Mutating a helical minibinder against Csm2

The target was Csm2 from Thermaceae, a small subunit of the type III-A CRISPR interference complex. The site was mostly helical. It comprised a largely nonpolar stretch from Ala130 to Gly137, flanked by glutamates, a neighbouring helix bearing Ser40, Arg44, His48 and Arg51, and a loop carrying Phe17 and Asp18.

Target sequence: MEFFENQEKGIYKKGLFDEDAKRWAQDLRNEGQGQDKLKSSQFRNYFHEFRRLEDVFDRYKRETGGDEALAWNRLTSQIELLRAKLAYGGRSNGGPLQKLPLFRSKMDELLSDAKRSPKHFAAVMLFLEAVLAYFYGLEGERGGEAAPRSPERPAQGRRY

Starting binder sequence: SPAGRSLARGALRYFRRERRRLRRRLRRRLRRAGGDRRLRRALRAFAAQAERNLDEDERITRRFFRRFLS

The binder had 70 residues and met the site with two helices. Its first laid Leu7, Ala11, Tyr14 and Phe15 against the target around Tyr136, while its second contributed Asp57, Ile60, Thr61, Phe64, Phe65 and Phe68. Every structure, and every verdict on whether binding rose or fell, was computed rather than measured. Each candidate was made from the parent, meaning the best design so far, and compared with it.

Introduced into the starting binder, F65D produced a predicted loss in binding. Phe65, on the binder's second helix, had rested on the target's Ala133, and with aspartate there the complex could not be modelled with confidence. An alanine methyl group offers a charge no partner, so a nonpolar contact was probably exchanged for the cost of stripping water from a carboxylate. The parent was kept.

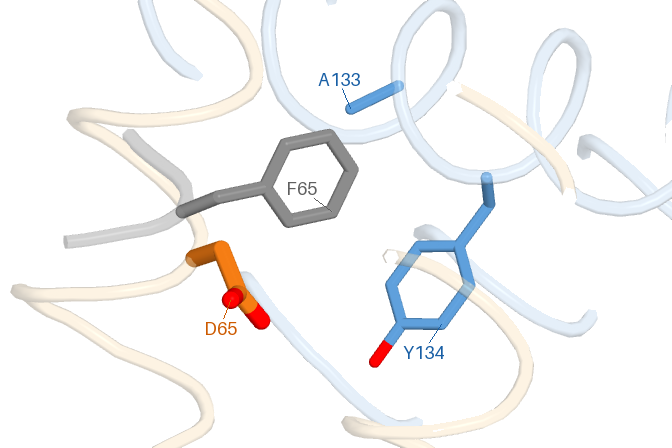
F65D beside the target's Ala133 and Tyr134, with the old side chain gray, the new one orange and target residues blue. The close-ups each come from a single predicted structure, whose polar contacts are dashed; some don't hold up in repeat predictions, and the text doesn't count them.

The F15I variant's predicted grip was looser than the parent's. Phe15, on the binder's first helix, had lain against the target's Tyr136, whereas the variant had no reliable placement. Isoleucine is also hydrophobic, but it is shorter and lacks a flat ring, which suggested that shape mattered here. The mutation was dropped.

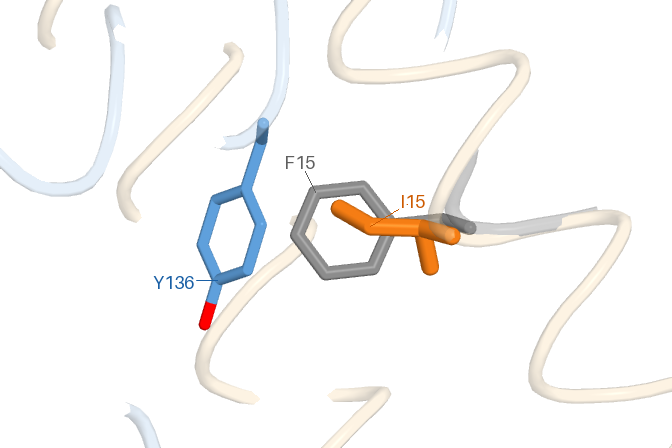
F15I near the target's Tyr136, with the variant laid onto the parent's pose.

Following A11T, Y14H and R17Y together, computed binding was reduced, and the parent stayed. On the binder's first helix, Ala11 had touched the target's Tyr136, and Arg17 had hydrogen-bonded to the backbone of its Glu139. The binder's Tyr14 had bridged the site, hydrogen-bonding to the target's Ser40 and Arg44 while leaning on Tyr136 and Glu139. No dependable pose emerged, and the blame could not be divided.

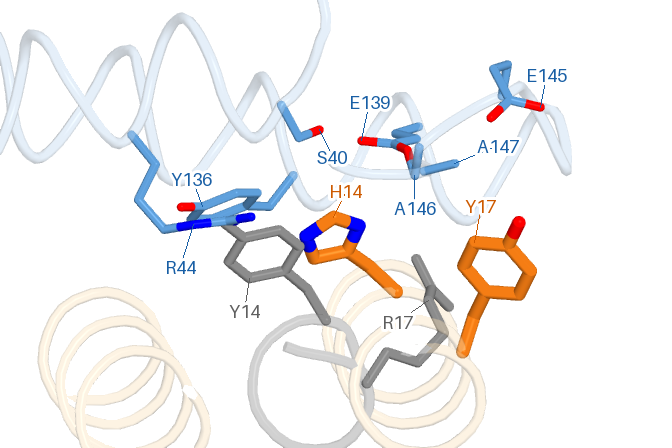
Y14H and R17Y with the target's Ser40, Arg44, Tyr136 and Glu139.

Introduced into the parent, F46H produced a gain in predicted binding. Neither phenylalanine nor histidine at this position on the binder's second helix made lasting contact with the target, so contacts did not explain the result. The pose did shift, perhaps through a change in how the binder's helices sat together. This candidate became the parent.

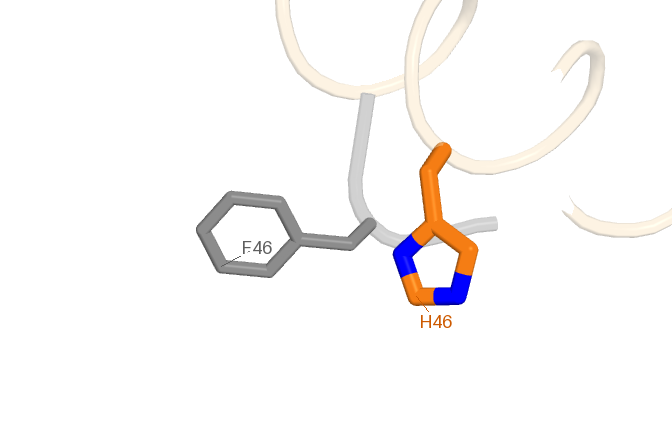
F46H, with no target residue close enough to be drawn.

The G10Y variant's modelled grip was much looser than before. Gly10, on the binder's first helix, had only grazed the target's Tyr136, Gly137, Gly140 and Glu141, and the variant's position was uncertain. Glycines let helices approach closely, so the apparent gap probably had no room for a ring. Gly10 was retained.

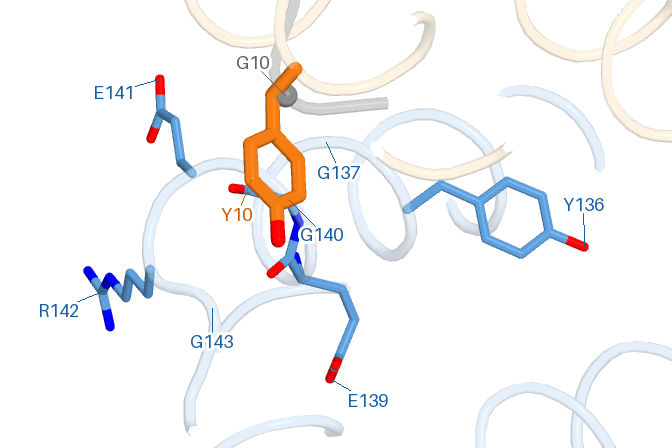
G10Y against the target's stretch from Tyr136 to Gly143, with the variant laid onto the parent's pose.

Following T61A, F65D and F68L, predicted binding was sharply reduced, and the set was discarded. Along the binder's second helix, Thr61 and Phe65 had covered the target's Ala133, and Phe68 had met its Phe17. The variant could not be placed confidently. F65D had already hurt alone, so this candidate said little about the other two mutations.

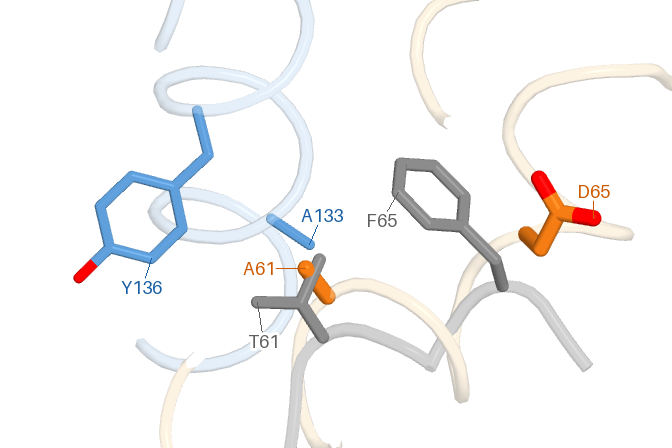
T61A and F65D near the target's Ala133 and Tyr136.

Introduced into the parent, F65R produced a large predicted loss in binding. The binder's ring on the target's Ala133 was again removed, and no trustworthy pose remained. With both a negative and a positive replacement faring badly, the likeliest reading was that this spot needed nonpolar cover. Phe65 stayed.

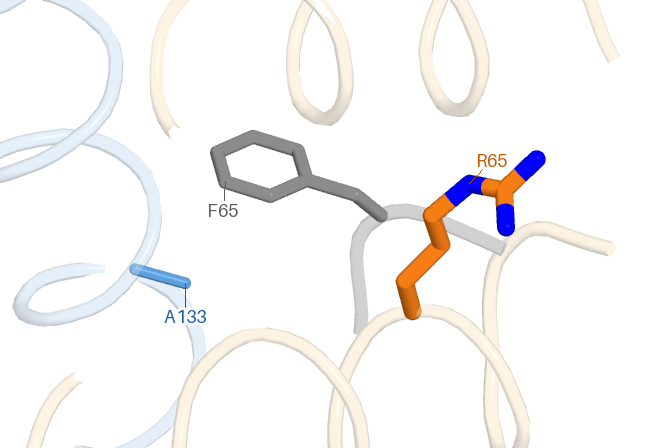
F65R beside the target's Ala133.

The T61L variant's computed grip was far looser than the parent's. The binder's Thr61 had also sat on the target's Ala133, and leucine left the model without a settled arrangement. A greasier side chain can suit a nonpolar surface only if it fits, and this one probably crowded a tight space. It was not carried forward.

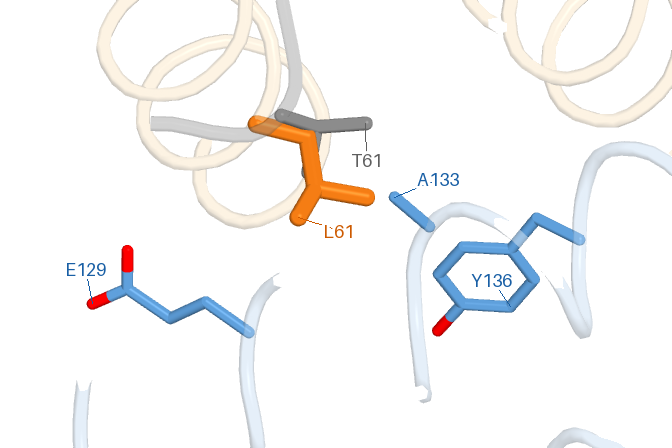
T61L among the target's Glu129, Ala133 and Tyr136.

Following F15A, L54Y and D57E, modelled binding was greatly reduced, and no convincing pose was found. The binder's Phe15 had contacted the target's Tyr136, and its Leu54 had brushed the target's Arg44. Its Asp57 had formed a salt bridge with that arginine and a hydrogen bond to the target's His48. Glutamate preserves the charge but may have overreached, although the lost or added ring could equally have been responsible. The parent was kept.

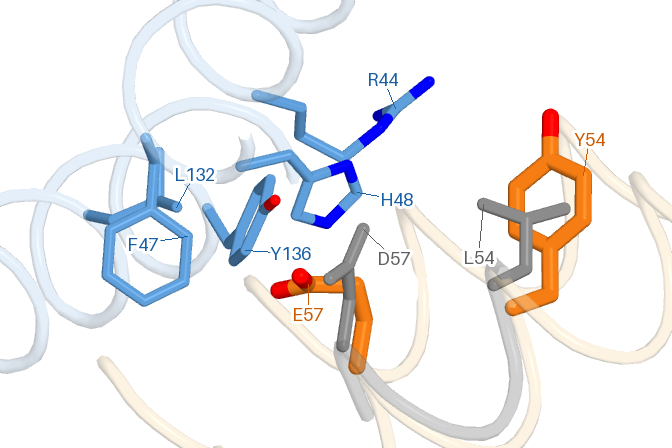
D57E and L54Y near the target's Arg44, Phe47, His48 and Tyr136, with the variant laid onto the parent's pose.

Introduced into the parent, F68K produced a large gain in predicted binding. Near the end of the binder's second helix, Phe68 had rested on the target's Phe17. Lysine instead formed a salt bridge with the target's Asp18 and lay against its Tyr134, while the binder's Arg17 picked up contact with the target's Gly143. Lysine's hydrocarbon stem and charged tip seemed well matched to a rim where aromatic and acidic residues met. This candidate became the parent, carrying F46H and F68K.

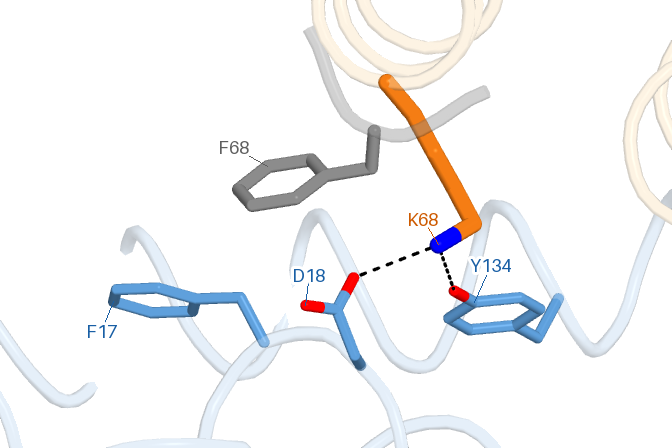
F68K with the target's Phe17, Asp18 and Tyr134.

With F15L, R21N and R25S, the variant's predicted grip was much looser than before. The binder's Leu15 still reached the target's Tyr136, Asn21 gave up arginine's marginal contact with the target's Glu152, and position 25 stayed clear of the interface. The binder's Arg17 lost its hold on the target's Glu139 and Gly143, and Ile60 left the target's Arg51, though Glu56 and Asp57 gained contacts. No single cause could be assigned, and the set was dropped.

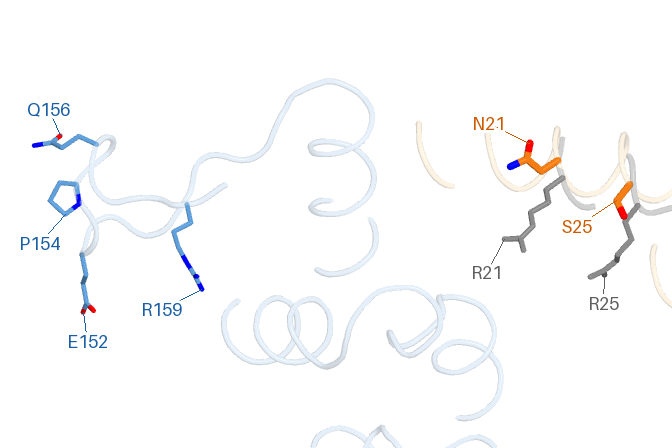
R21N and R25S near the target's Glu152, Pro154, Gln156 and Arg159.

Following G10A, computed binding was reduced. The new methyl group turned glycine's glancing approach into packing against the target's Gly137, Gly140 and Glu141, and the binder's Asp57 gained a hydrogen bond to the target's Tyr136. However, the binder's Ser6 and Arg13 lost their hydrogen bonds to the target's Glu141 and Gly140, respectively, and Arg17 left its Gly143. Even this small addition may have nudged the first helix aside. The parent stayed.

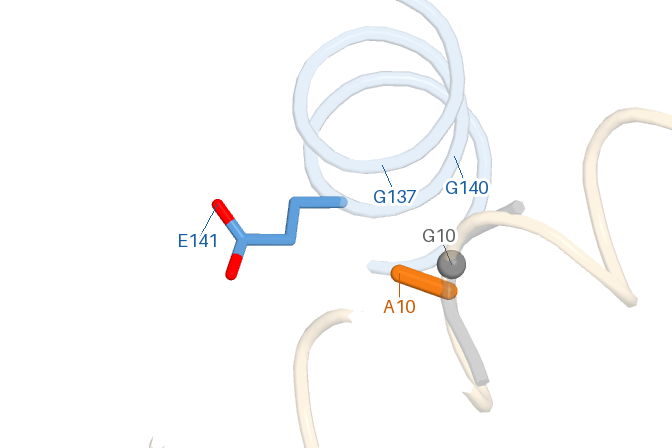
G10A against the target's Gly137, Gly140 and Glu141.

Introduced together into the parent, G10A, R25S and N53M produced a predicted gain in binding. The binder's Ala10 packed as in the previous candidate, again at the expense of the Ser6 and Arg13 hydrogen bonds, and Ser25 had no steady target partner. On the second helix, Asn53 had touched only the target's His48, whereas methionine spread across its Arg44, Asn45 and His48. The binder's Asp57 lost its salt bridge to the target's Arg44 but gained contact with Phe47 and a hydrogen bond to Tyr136, while Glu56 settled against the target's His48. A flexible nonpolar chain lying over polar side chains was a plausible source of the gain, but N53M was never tested alone. All three mutations entered the parent.

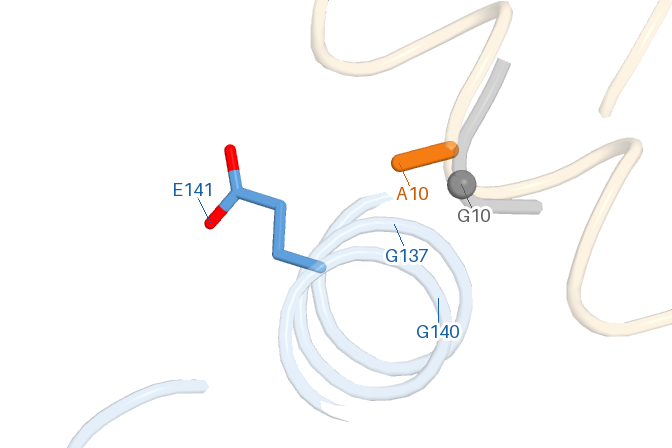
G10A, one of this candidate's mutations, beside the target's Gly137, Gly140 and Glu141.

The R17Y variant's modelled grip was far looser than the parent's. The binder's Arg17 had hydrogen-bonded to the backbone of the target's Glu139, while tyrosine merely skimmed its Gly144. The binder's Asp57 also slipped off the target's Phe47. A long, flexible hydrogen-bond donor apparently served this acidic helix end better than a rigid ring, and Arg17 was retained.

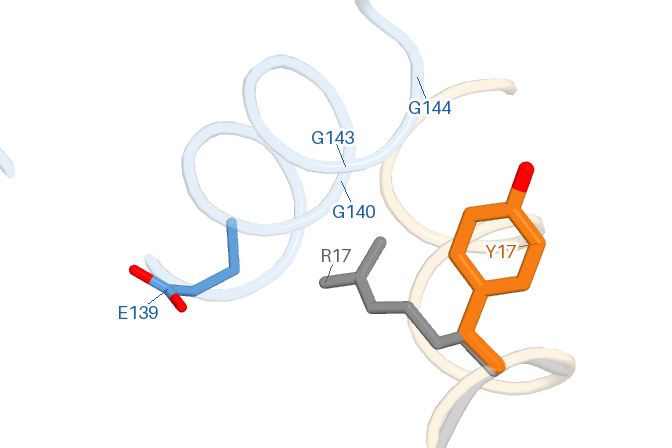
R17Y near the target's Glu139, Gly140, Gly143 and Gly144.

Following R9A, R21N and L43A, predicted binding was sharply reduced. None of these binder positions, two on the first helix and one on the second, held a steady target contact before or after. The salt bridge between the binder's Glu18 and the target's Arg44 disappeared, hinting at an indirect effect whose source was unclear. The parent was kept.

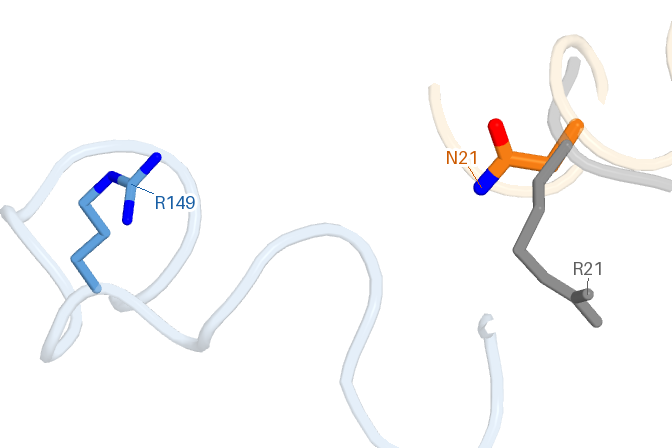
R21N near the target's Arg149.

Introduced into the parent, S6R, R17S and R28F produced a loss in computed binding. On the binder's first helix, Arg6 only just reached the target's Glu141, where serine had no longer held a contact, and position 28 remained unengaged. The binder's Ser17 lost arginine's hydrogen bond to the backbone of the target's Glu139. That loss echoed R17Y, though it was not isolated here. None was adopted.

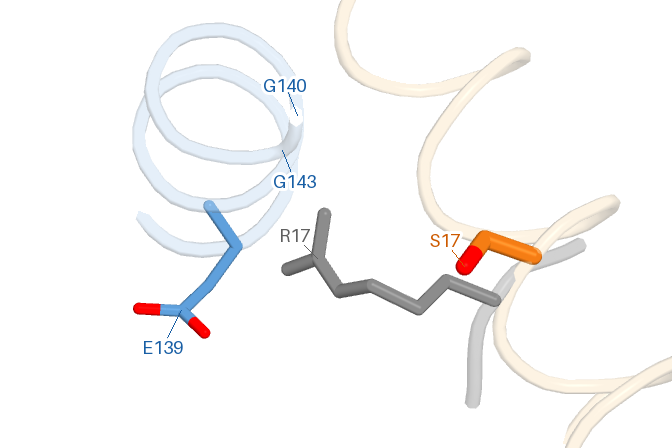
R17S near the target's Glu139, Gly140 and Gly143.

The L43A variant's predicted grip was much looser than before. Neither side chain at this binder position engaged the target, and the only contact change was a gain, the binder's Lys68 against the target's Tyr134. The interface therefore offered no explanation. Leu43 may have helped brace the binder's helices, which could also account for the earlier set containing L43A. It stayed in the parent.

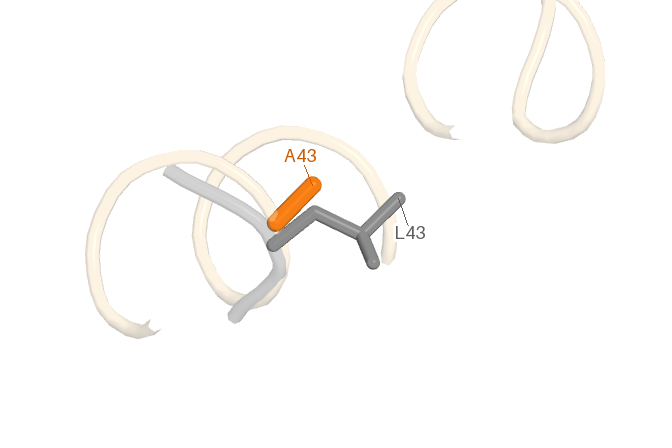
L43A, with the parent laid onto the new pose and no target residue close enough to be drawn.

Following F15L alone, modelled binding was greatly reduced. Leucine still touched the target's Tyr136, and the binder's Arg13 and Glu18 gained hydrogen bonds. Yet the binder's Tyr14 lost its bond to the target's Arg44, Asp57 left the target's Phe47, and Thr61 left its Ala133. Since every candidate replacing Phe15 had done worse, the ring probably helped seat both helices. The mutation was rejected.

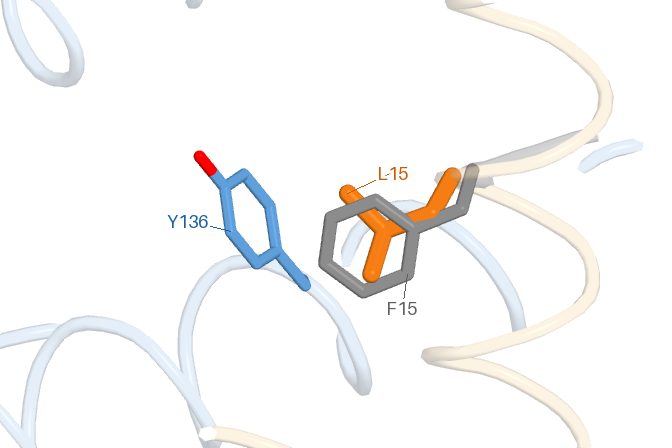
F15L against the target's Tyr136.

Introduced into the parent, Y14I produced a large predicted loss in binding. Isoleucine kept contact with the target's Tyr136 and Glu139 and added Gly140, but could not supply tyrosine's hydrogen bonds to the target's Ser40 and Arg44. The binder's Ala10, Arg17 and Asp57 also lost contacts, though Arg13 and Phe65 gained some. The position appeared to need tyrosine's reach and hydroxyl group as well as its nonpolar surface. The parent was kept.

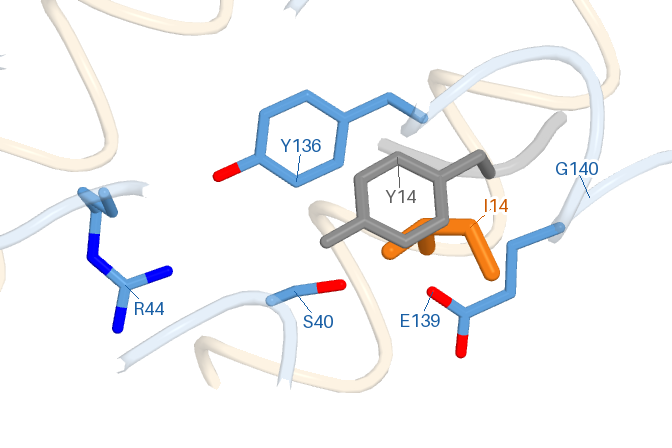
Y14I among the target's Ser40, Arg44, Tyr136, Glu139 and Gly140.

The best design overall carried G10A, R25S, F46H, N53M and F68K. It was predicted to bind far better than the starting binder, with a confidently modelled interface.

Final binder sequence: SPAGRSLARAALRYFRRERRRLRRSLRRRLRRAGGDRRLRRALRAHAAQAERMLDEDERITRRFFRRKLS

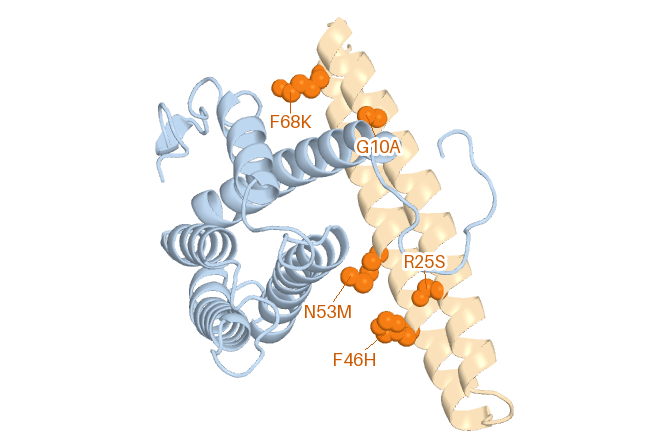
The final complex, with the target pale blue, the binder pale orange and side chains differing from the start shown as orange spheres.

For this target, the predictions favored a closely fitted nonpolar centre with polar partners around it. On the binder's first helix, that meant aromatic Phe15 against the target's Tyr136, Tyr14 reaching across to its Ser40 and Arg44, and Arg17 bonding to the backbone of its Glu139. Binder position 10 needed to stay small, and alanine was favored only in combination. On the second helix, the predictions favored compact Thr61 and nonpolar Phe65 over the target's Ala133, and lysine at 68 to pair with its Asp18. Met53 and Asp57 along the target's Arg44 and His48 belonged to the best design, though neither was assessed alone, and Leu7, Ile60 and Phe64 supplied packing that was never varied. Away from the interface, His46 and Leu43 were preferred for reasons the contacts did not reveal. The changes to avoid, by these predictions, were charge at 65, bulk at 10 or 61, aliphatic substitutes for the rings at 14 and 15, loss of arginine at 17, and trimming Leu43.